Designing a nanobody against tellurite resistance protein TerB

The target is tellurite resistance protein TerB from Myxococcota, possibly a single domain of it: MDRRRSIHVMANNNDSGLRPQEVEVFARGLWYLATIDGEAEAREQALIREFLDEANSDLKWEEVTRGDFAPIEAATVLETTFLRRIFMKVAVALVHADGVYTDNERTAIGEFADVFGMSNADFGVIEQEGKRVGLATE

The starting nanobody, numbered sequentially along its chain: QVQLVESGGGLVQPGRSLRLSCAASGYTIRGSIMAWYRQAPGKQRELVASIFFFGFTEYADSVKGRFTISRDNGKNTVYLQMNSLKPEDTAVYYCNVGDGEYWGQGTQVTVSS

Co-folded model of the target and the binder:
């Protein structure tokens, strides 16, 4: 790694390391999952808003909730295995936040795994890891 | 200005443990993607572990089950607990934030008899 000399460069103090387009796709993908069974639960909406706040995003809620999103759009923007795995873990944690993980939500998360090219074994591991995160327990 | 300072490296025998620390200043680590990379002599730098939103983690296959990344937002510090160390873990370990935007100077870990 040849970046030691460049620690002095400042883009901003709260950069999440995601590009704006990646933050948008993350938020919209999570919204897609939160609304798969109808209206998003208040907890799910709050988690998406917390994500945007942690990412230091100025993305408008109206853009997040626009209803023309499809999982393939996530694969177009999240190009690395690393980002795709992060999205999947956050997605599983989101749908567990209210203590109920429905078959519709599992199917919808599976659509993301499919467009990301993830094996069933990898998806199973991510699903177990996402369940272990304590977002549902507060 | 952003600074990342790694510490906790050293020389240890195989099977022992080390805990690396990365203290950040000028940058708030809450909500950031934080990672540990390592580089052995003559090899490319490789991702070892990362921690991201809501405390989710990722690990390289070679360290999974042995290493644990964690974060203390109150101390603005990220850690790497390295258990069951092997000679193959010998490398300079680097802390990274912001998808490669900021790097520390590195700390040497040597695992040898």
């Amino acid at each position: 790694m040849d970046r030691r000399r460049s620690i002095h460069v400042m883009a901003n103090n709260n950069d999440s390391g995601l590009r704006p387009q990646e933050v948008e796709v993350f938020a919209r993908g999570l919204w897609y999952l939160a609304t798969i069974d109808g209206e998003a639960e208040a907890r799910e909406q709050a988690l998406i808003r917390e994500f945007l706040d942690e990412a230091n995003s100025d993305l408008k809620w109206e853009e997040v909730t626009r209803g023309d999103f499809a999982p393939i759009e996530a694969a177009t923007v999240l190009e690395t295995t690393f980002l795709r795995r992060i999205f999947m873990k956050v997605a599983v944690a989101l749908v567990h936040a209210d203590g109920v993980y429905t078959d519709n939500e599992r199917t919808a998360i599976g659509e993301f795994a499919d467009v990301f090219g993830m094996s069933n074994a990898d998806f199973g591991v991510i699903e177990q890891e996402g369940k272990r995160v304590g977002l549902a327990t507060e | 200005q952003v600074q990342l300072v790694e510490s906790g490296g050293g020389l240890v025998q195989p099977g022992r443990s080390l805990r690396l620390s990365c203290a950040a200043s000028g940058y708030t680590i809450r909500g950031s993607i934080m990672a540990w990379y390592r580089q052995a002599p003559g090899k490319q730098r490789e991702l070892v572990a990362s921690i991201f939103f809501f405390g989710f983690t990722e690990y390289a296959d070679s360290v999974k089950g042995r290493f644990t990344i964690s974060r203390d937002n109150g101390k603005n510090t990220v850690y790497l607990q390295m258990n069951s160390l092997k000679p193959e873990d010998t490398a300079v370990y680097y802390c990274n934030v912001g998808d490669g935007e900021y790097w520390g100077q590195g700390t040497q870990v040597t695992v040898s008899s």

All structures and binding changes here are computed predictions, not measurements.

The first step, Phe53Tyr in the binder's CDR2, yields a predicted affinity about equal to the starting design's. Phenylalanine rests against the target's Leu18, Phe51 and Glu54. Tyrosine keeps these and reaches Ala55 as the pose shifts, but its hydroxyl brings no evident benefit. The starting design remains the current lead.

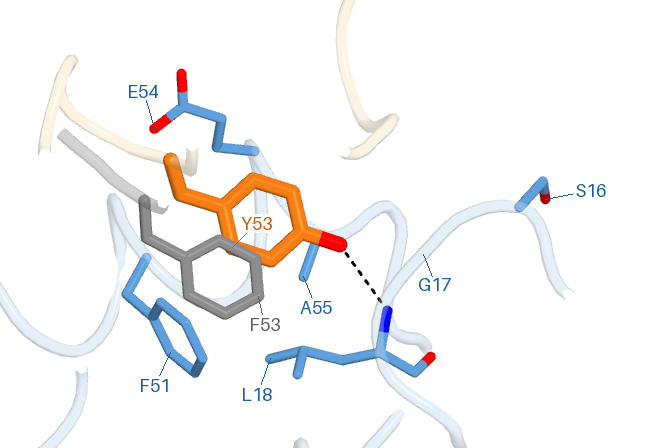
Phe53Tyr near the target's Leu18, Phe51, Glu54 and Ala55, with the old side chain gray, the new one orange and target residues blue. The close-ups each come from a single predicted structure, whose polar contacts are dashed; only those that persist from model to model count as bonds in the text.

Against the current lead, Phe56Tyr, also in CDR2, loses on predicted affinity. The original ring lies on the target's Lys89, Val90, Ala93 and Val133, a largely greasy patch. The variant has no reliable placement, so one can only infer that the hydroxyl is too polar or bulky here.

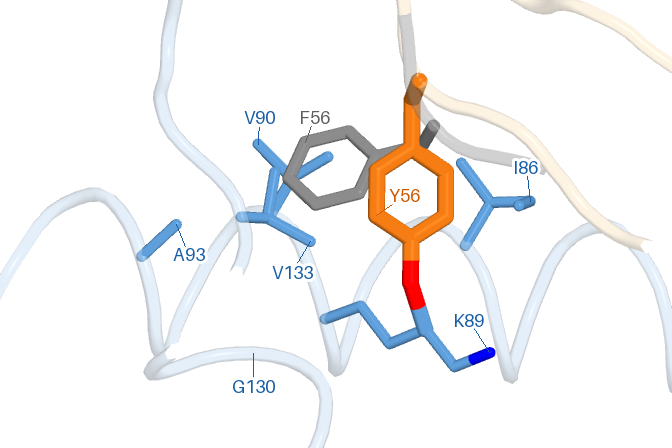
Phe56Tyr beside the target's Lys89, Val90, Ala93 and Val133.

Phe56Asn appears detrimental to modelled binding. Again the complex is uncertain, but a small polar amide would plausibly cover that patch poorly.

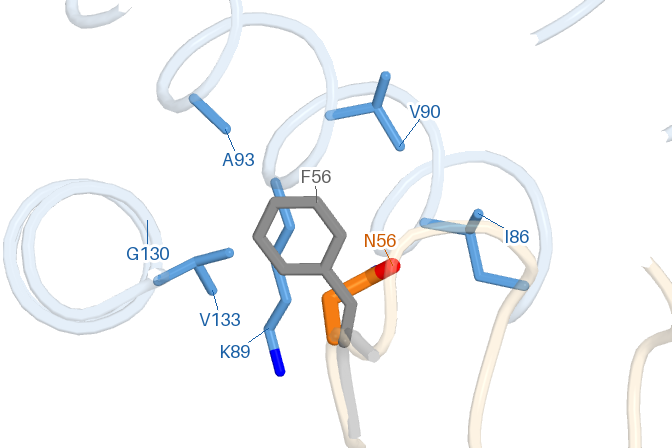
Phe56Asn laid onto the earlier design's pose, near the target's Lys89, Val90, Ala93 and Val133.

Phe56Ile yields a binder predicted to be tighter. Isoleucine gives up the target's Ala93 but keeps Lys89, Val90 and Val133. The nanobody resettles, bringing its Phe54 onto the target's Leu47 and its Glu58 against the target's Lys89. A compact hydrophobic side chain seems to seat the loop better, and this becomes the current lead.

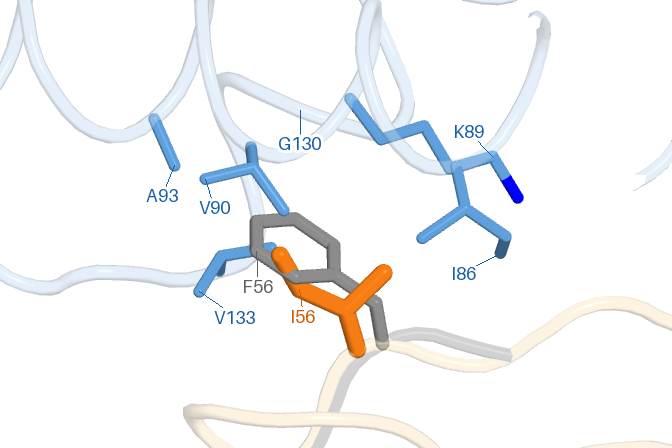
Phe56Ile among the target's Lys89, Val90, Ala93 and Val133.

Next door, Phe54Met loses on computed affinity. Phenylalanine spans the target's Leu47, Glu50, Phe51, Val90 and Leu135. Methionine retains only Phe51 and Leu135, and adds a backbone hydrogen bond to the target's Glu54 in a shifted pose. The flexible chain may fit this hydrophobic site less snugly.

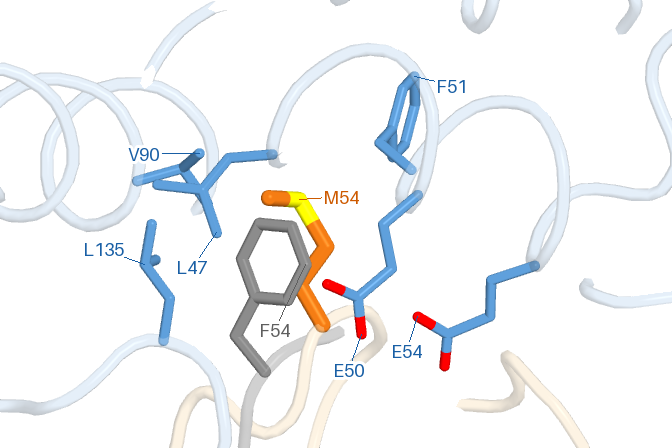
Phe54Met with the target's Leu47, Glu50, Phe51, Glu54, Val90 and Leu135.

Tyr27Phe, in CDR1, appears inconsequential for predicted binding. Tyrosine touches the target's Asn12 and hydrogen bonds to the backbone of Asp15, whereas phenylalanine makes no lasting contact. That loop contact seems dispensable, though the current lead keeps its tyrosine.

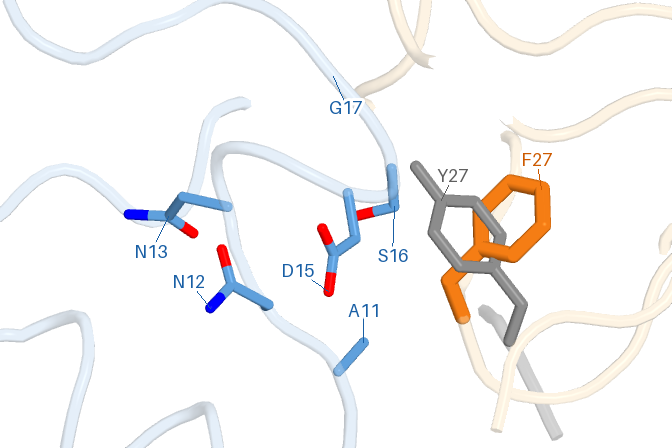
Tyr27Phe by the target's Asn12 and Asp15.

Phe52Gly and Glu58Pro, applied together in CDR2, yield a binder predicted to be far looser. In the current lead both residues lean on the target's Ile86, and Glu58 forms salt bridges with the target's Arg85 and Lys89. The variant cannot be placed with confidence. Losing the ring, losing the charge or distorting the backbone could each be responsible.

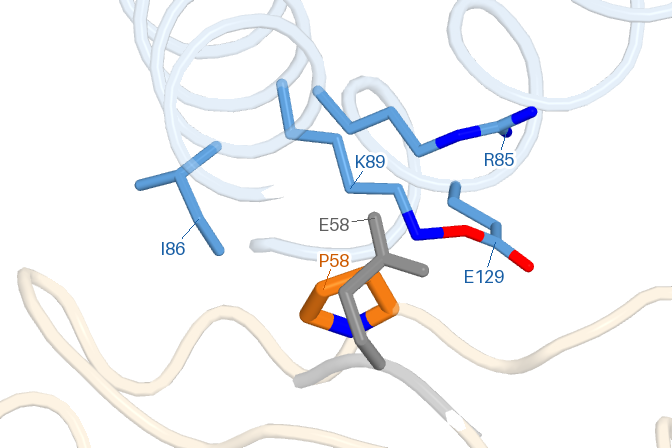
Glu58Pro near the target's Arg85, Ile86 and Lys89.

The variant with Gly31Asp in CDR1 and Gly98Arg in CDR3 roughly ties on predicted affinity. Both glycines only graze the target. Arg98 adds a salt bridge to the target's Glu22 and a hydrogen bond to its Gly17 backbone, though it sits near the positive Arg19. Asp31 presses against the target's like-charged Glu54. Gains and penalties may cancel, and neither replacement is kept.

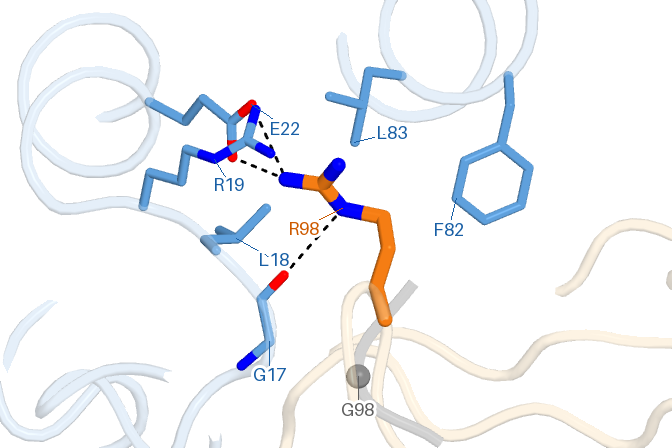
Gly98Arg near the target's Gly17, Arg19 and Glu22.

Phe53Leu with Ile56Thr appears highly detrimental to modelled binding. The old residues cover the target's Phe51, Glu54 and Ala55 on one side and Lys89, Val90 and Val133 on the other. No dependable complex emerges, and this step alone cannot separate the lost ring from the added polarity.

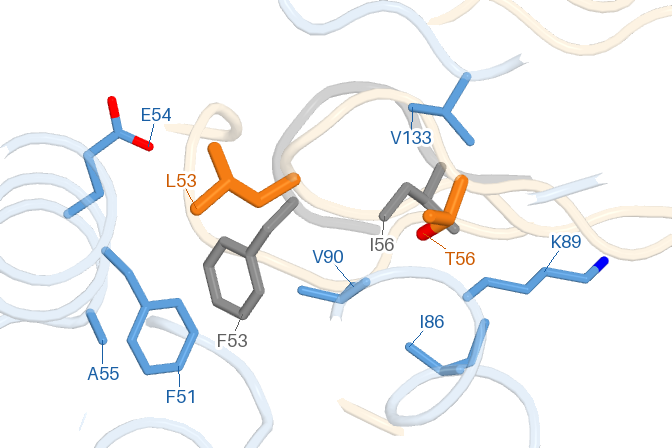
Phe53Leu and Ile56Thr with the target's Phe51, Glu54, Ala55, Lys89, Val90 and Val133.

Phe52Leu yields a looser binder in the prediction. Leucine still meets the target's Ile86, but the pose moves and the binder's Phe53 leaves the target's Glu54. The ring may help position its neighbours.

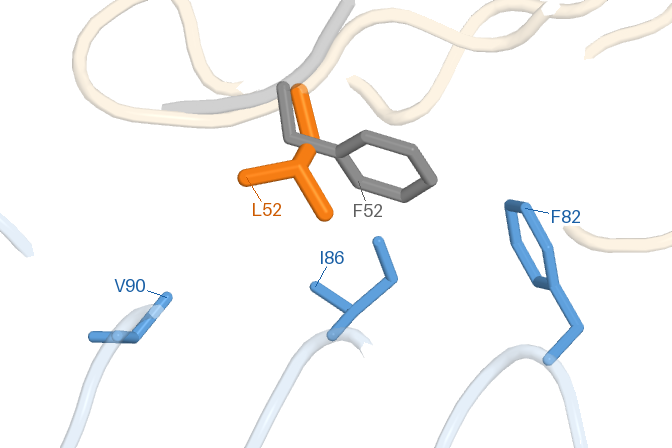
Phe52Leu beside the target's Phe82, Ile86 and Val90.

Phe53Leu alone about ties with the current lead on predicted affinity and is not kept. Leucine holds the target's Phe51 and Glu54 while releasing Ala55, so a ring seems optional here. This points to Ile56Thr, or the combination, as the source of the earlier pair's large loss.

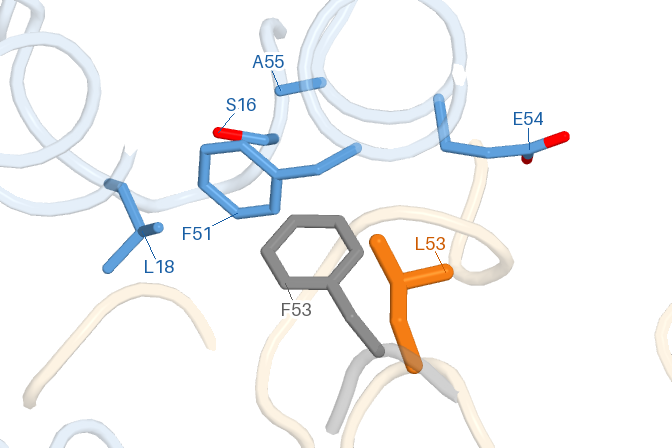
Phe53Leu near the target's Phe51, Glu54 and Ala55.

Tyr27Leu with Ser50Arg in CDR2 appears detrimental to computed binding. Leu27 loses the hydrogen bond and only brushes the target's Asp15. Arg50 touches the target's Phe82 as serine did, but the binder's framework Leu47 loses hold of that ring. Since Tyr27Phe is tolerated, crowding by arginine is a reasonable but untested explanation.

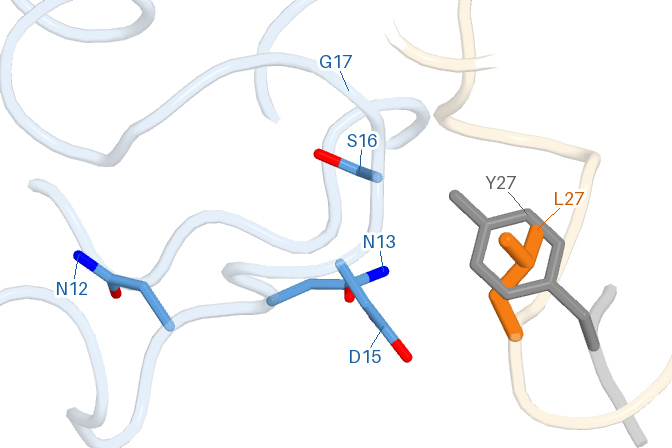
Tyr27Leu near the target's Asn12 and Asp15.

Phe53Pro yields a binder expected to be looser. Proline abandons the target's Phe51 and Ala55 and scarcely reaches Glu54, while the binder's Phe54 slips off the target's Leu47. Unlike tyrosine or leucine, it is probably too short to cover Phe51, and it may also bend the loop.

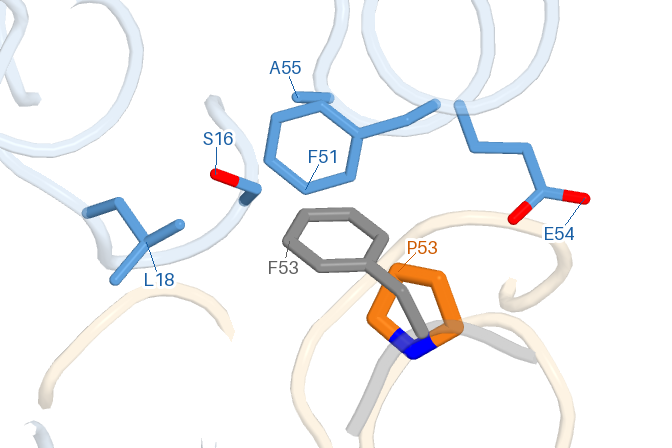
Phe53Pro by the target's Phe51, Glu54 and Ala55.

Against the current lead, Phe52Trp loses on predicted affinity. Tryptophan keeps the contact with the target's Ile86, but the pose shifts and CDR1 loses hydrogen bonds to the target's Asp15 and Ser16. With leucine also falling short, phenylalanine's size and shape seem the best match among those tried.

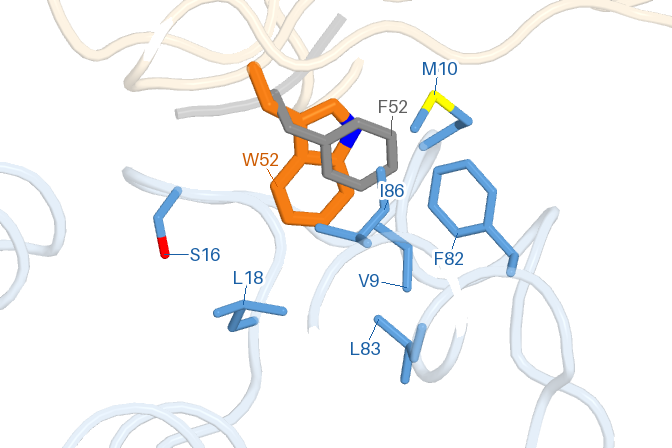
Phe52Trp near the target's Ser16, Leu18, Phe82 and Ile86.

Asp99Arg, in CDR3, appears beneficial to predicted binding. Aspartate only skims the target's His8 and Gly17. Arginine forms a salt bridge with the target's Glu22, hydrogen bonds to the Gly17 backbone and lies against Leu83. Its reach and positive charge apparently outweigh the nearby Arg19, and this becomes the current lead.

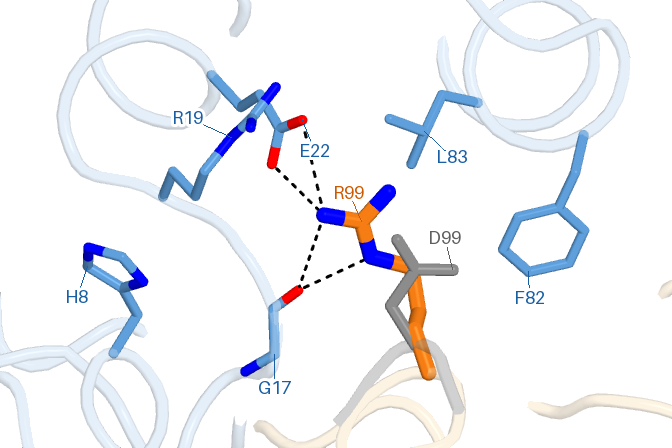
Asp99Arg with the target's Gly17, Arg19, Glu22 and Leu83.

Phe54Leu with Glu101Lys in CDR3 yields a binder predicted to be far tighter. Leu54 keeps the target's Leu47 and gains Val133, letting go of Glu50, Phe51, Val90 and Leu135. Its neighbours fill in: the binder's Phe53 takes up the target's Glu50 and Val90, and Phe52 reaches Phe51. Binder position 101 has no stable contact before or after, though its charge reversal could act at a distance. The credit cannot be divided, and both replacements enter the current lead.

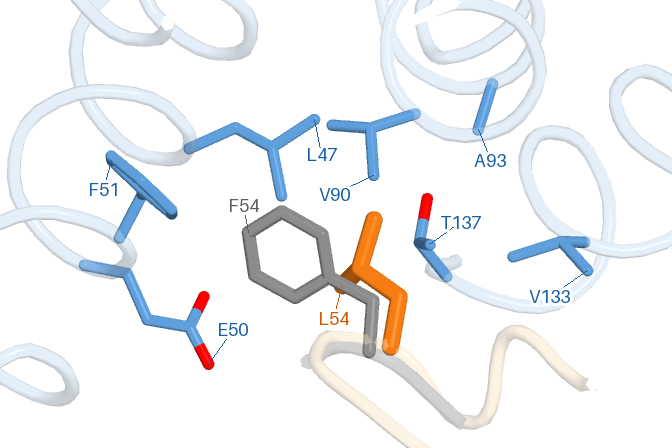
Phe54Leu among the target's Leu47, Glu50, Phe51, Val90 and Val133.

Glu58Asp loses on predicted affinity. Aspartate preserves the salt bridges with the target's Arg85 and Lys89 and still touches Ile86, but it no longer lies against Phe82 or Arg85 and sits near the negative Glu129. Glutamate's extra length seems to matter along with its charge.

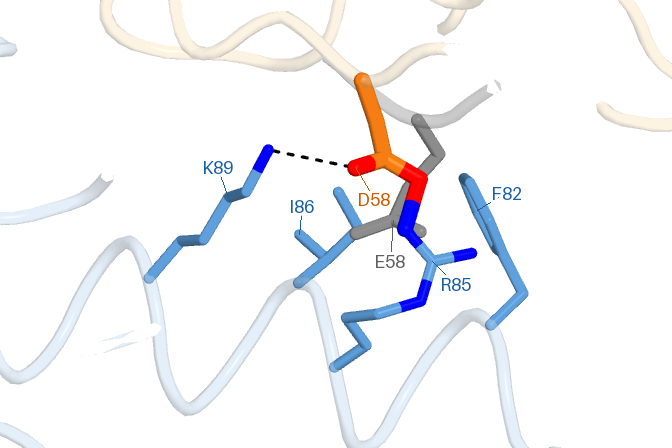
Glu58Asp beside the target's Phe82, Arg85, Ile86 and Lys89.

The best design overall carries Phe54Leu, Phe56Ile, Asp99Arg and Glu101Lys. It has a confidently modelled interface and is predicted to bind far more tightly than the start: QVQLVESGGGLVQPGRSLRLSCAASGYTIRGSIMAWYRQAPGKQRELVASIFFLGITEYADSVKGRFTISRDNGKNTVYLQMNSLKPEDTAVYYCNVGRGKYWGQGTQVTVSS

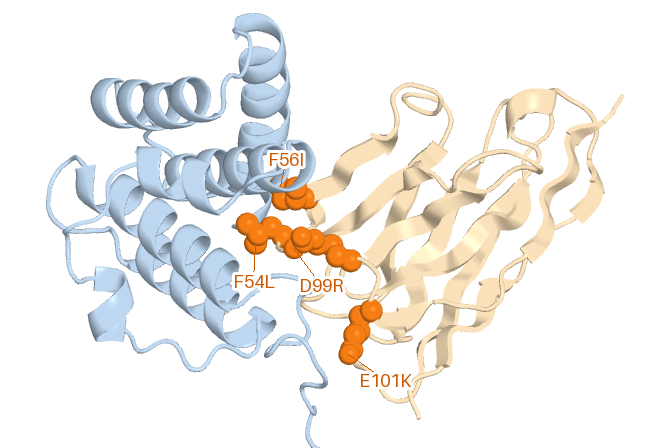
The final complex, with the target pale blue, the binder pale orange and side chains that differ from the start as orange spheres.

For this target, the predictions favor a hydrophobic CDR2 laid across the helices that carry Leu47, Phe51, Ile86, Val90 and Val133. On the binder, that means phenylalanine at 52, a sizeable side chain such as phenylalanine, tyrosine or leucine at 53, and isoleucine at 56. Leucine at 54 is favored too, though it is only tested together with Lys101. Around this core, the predictions favor the binder's Glu58 facing the target's Arg85 and Lys89, and the binder's Arg99 reaching the target's Glu22 and Gly17 backbone.

They argue against polar groups at binder position 56, leucine or tryptophan at 52, proline at 53, methionine at 54 and a shorter acid at 58.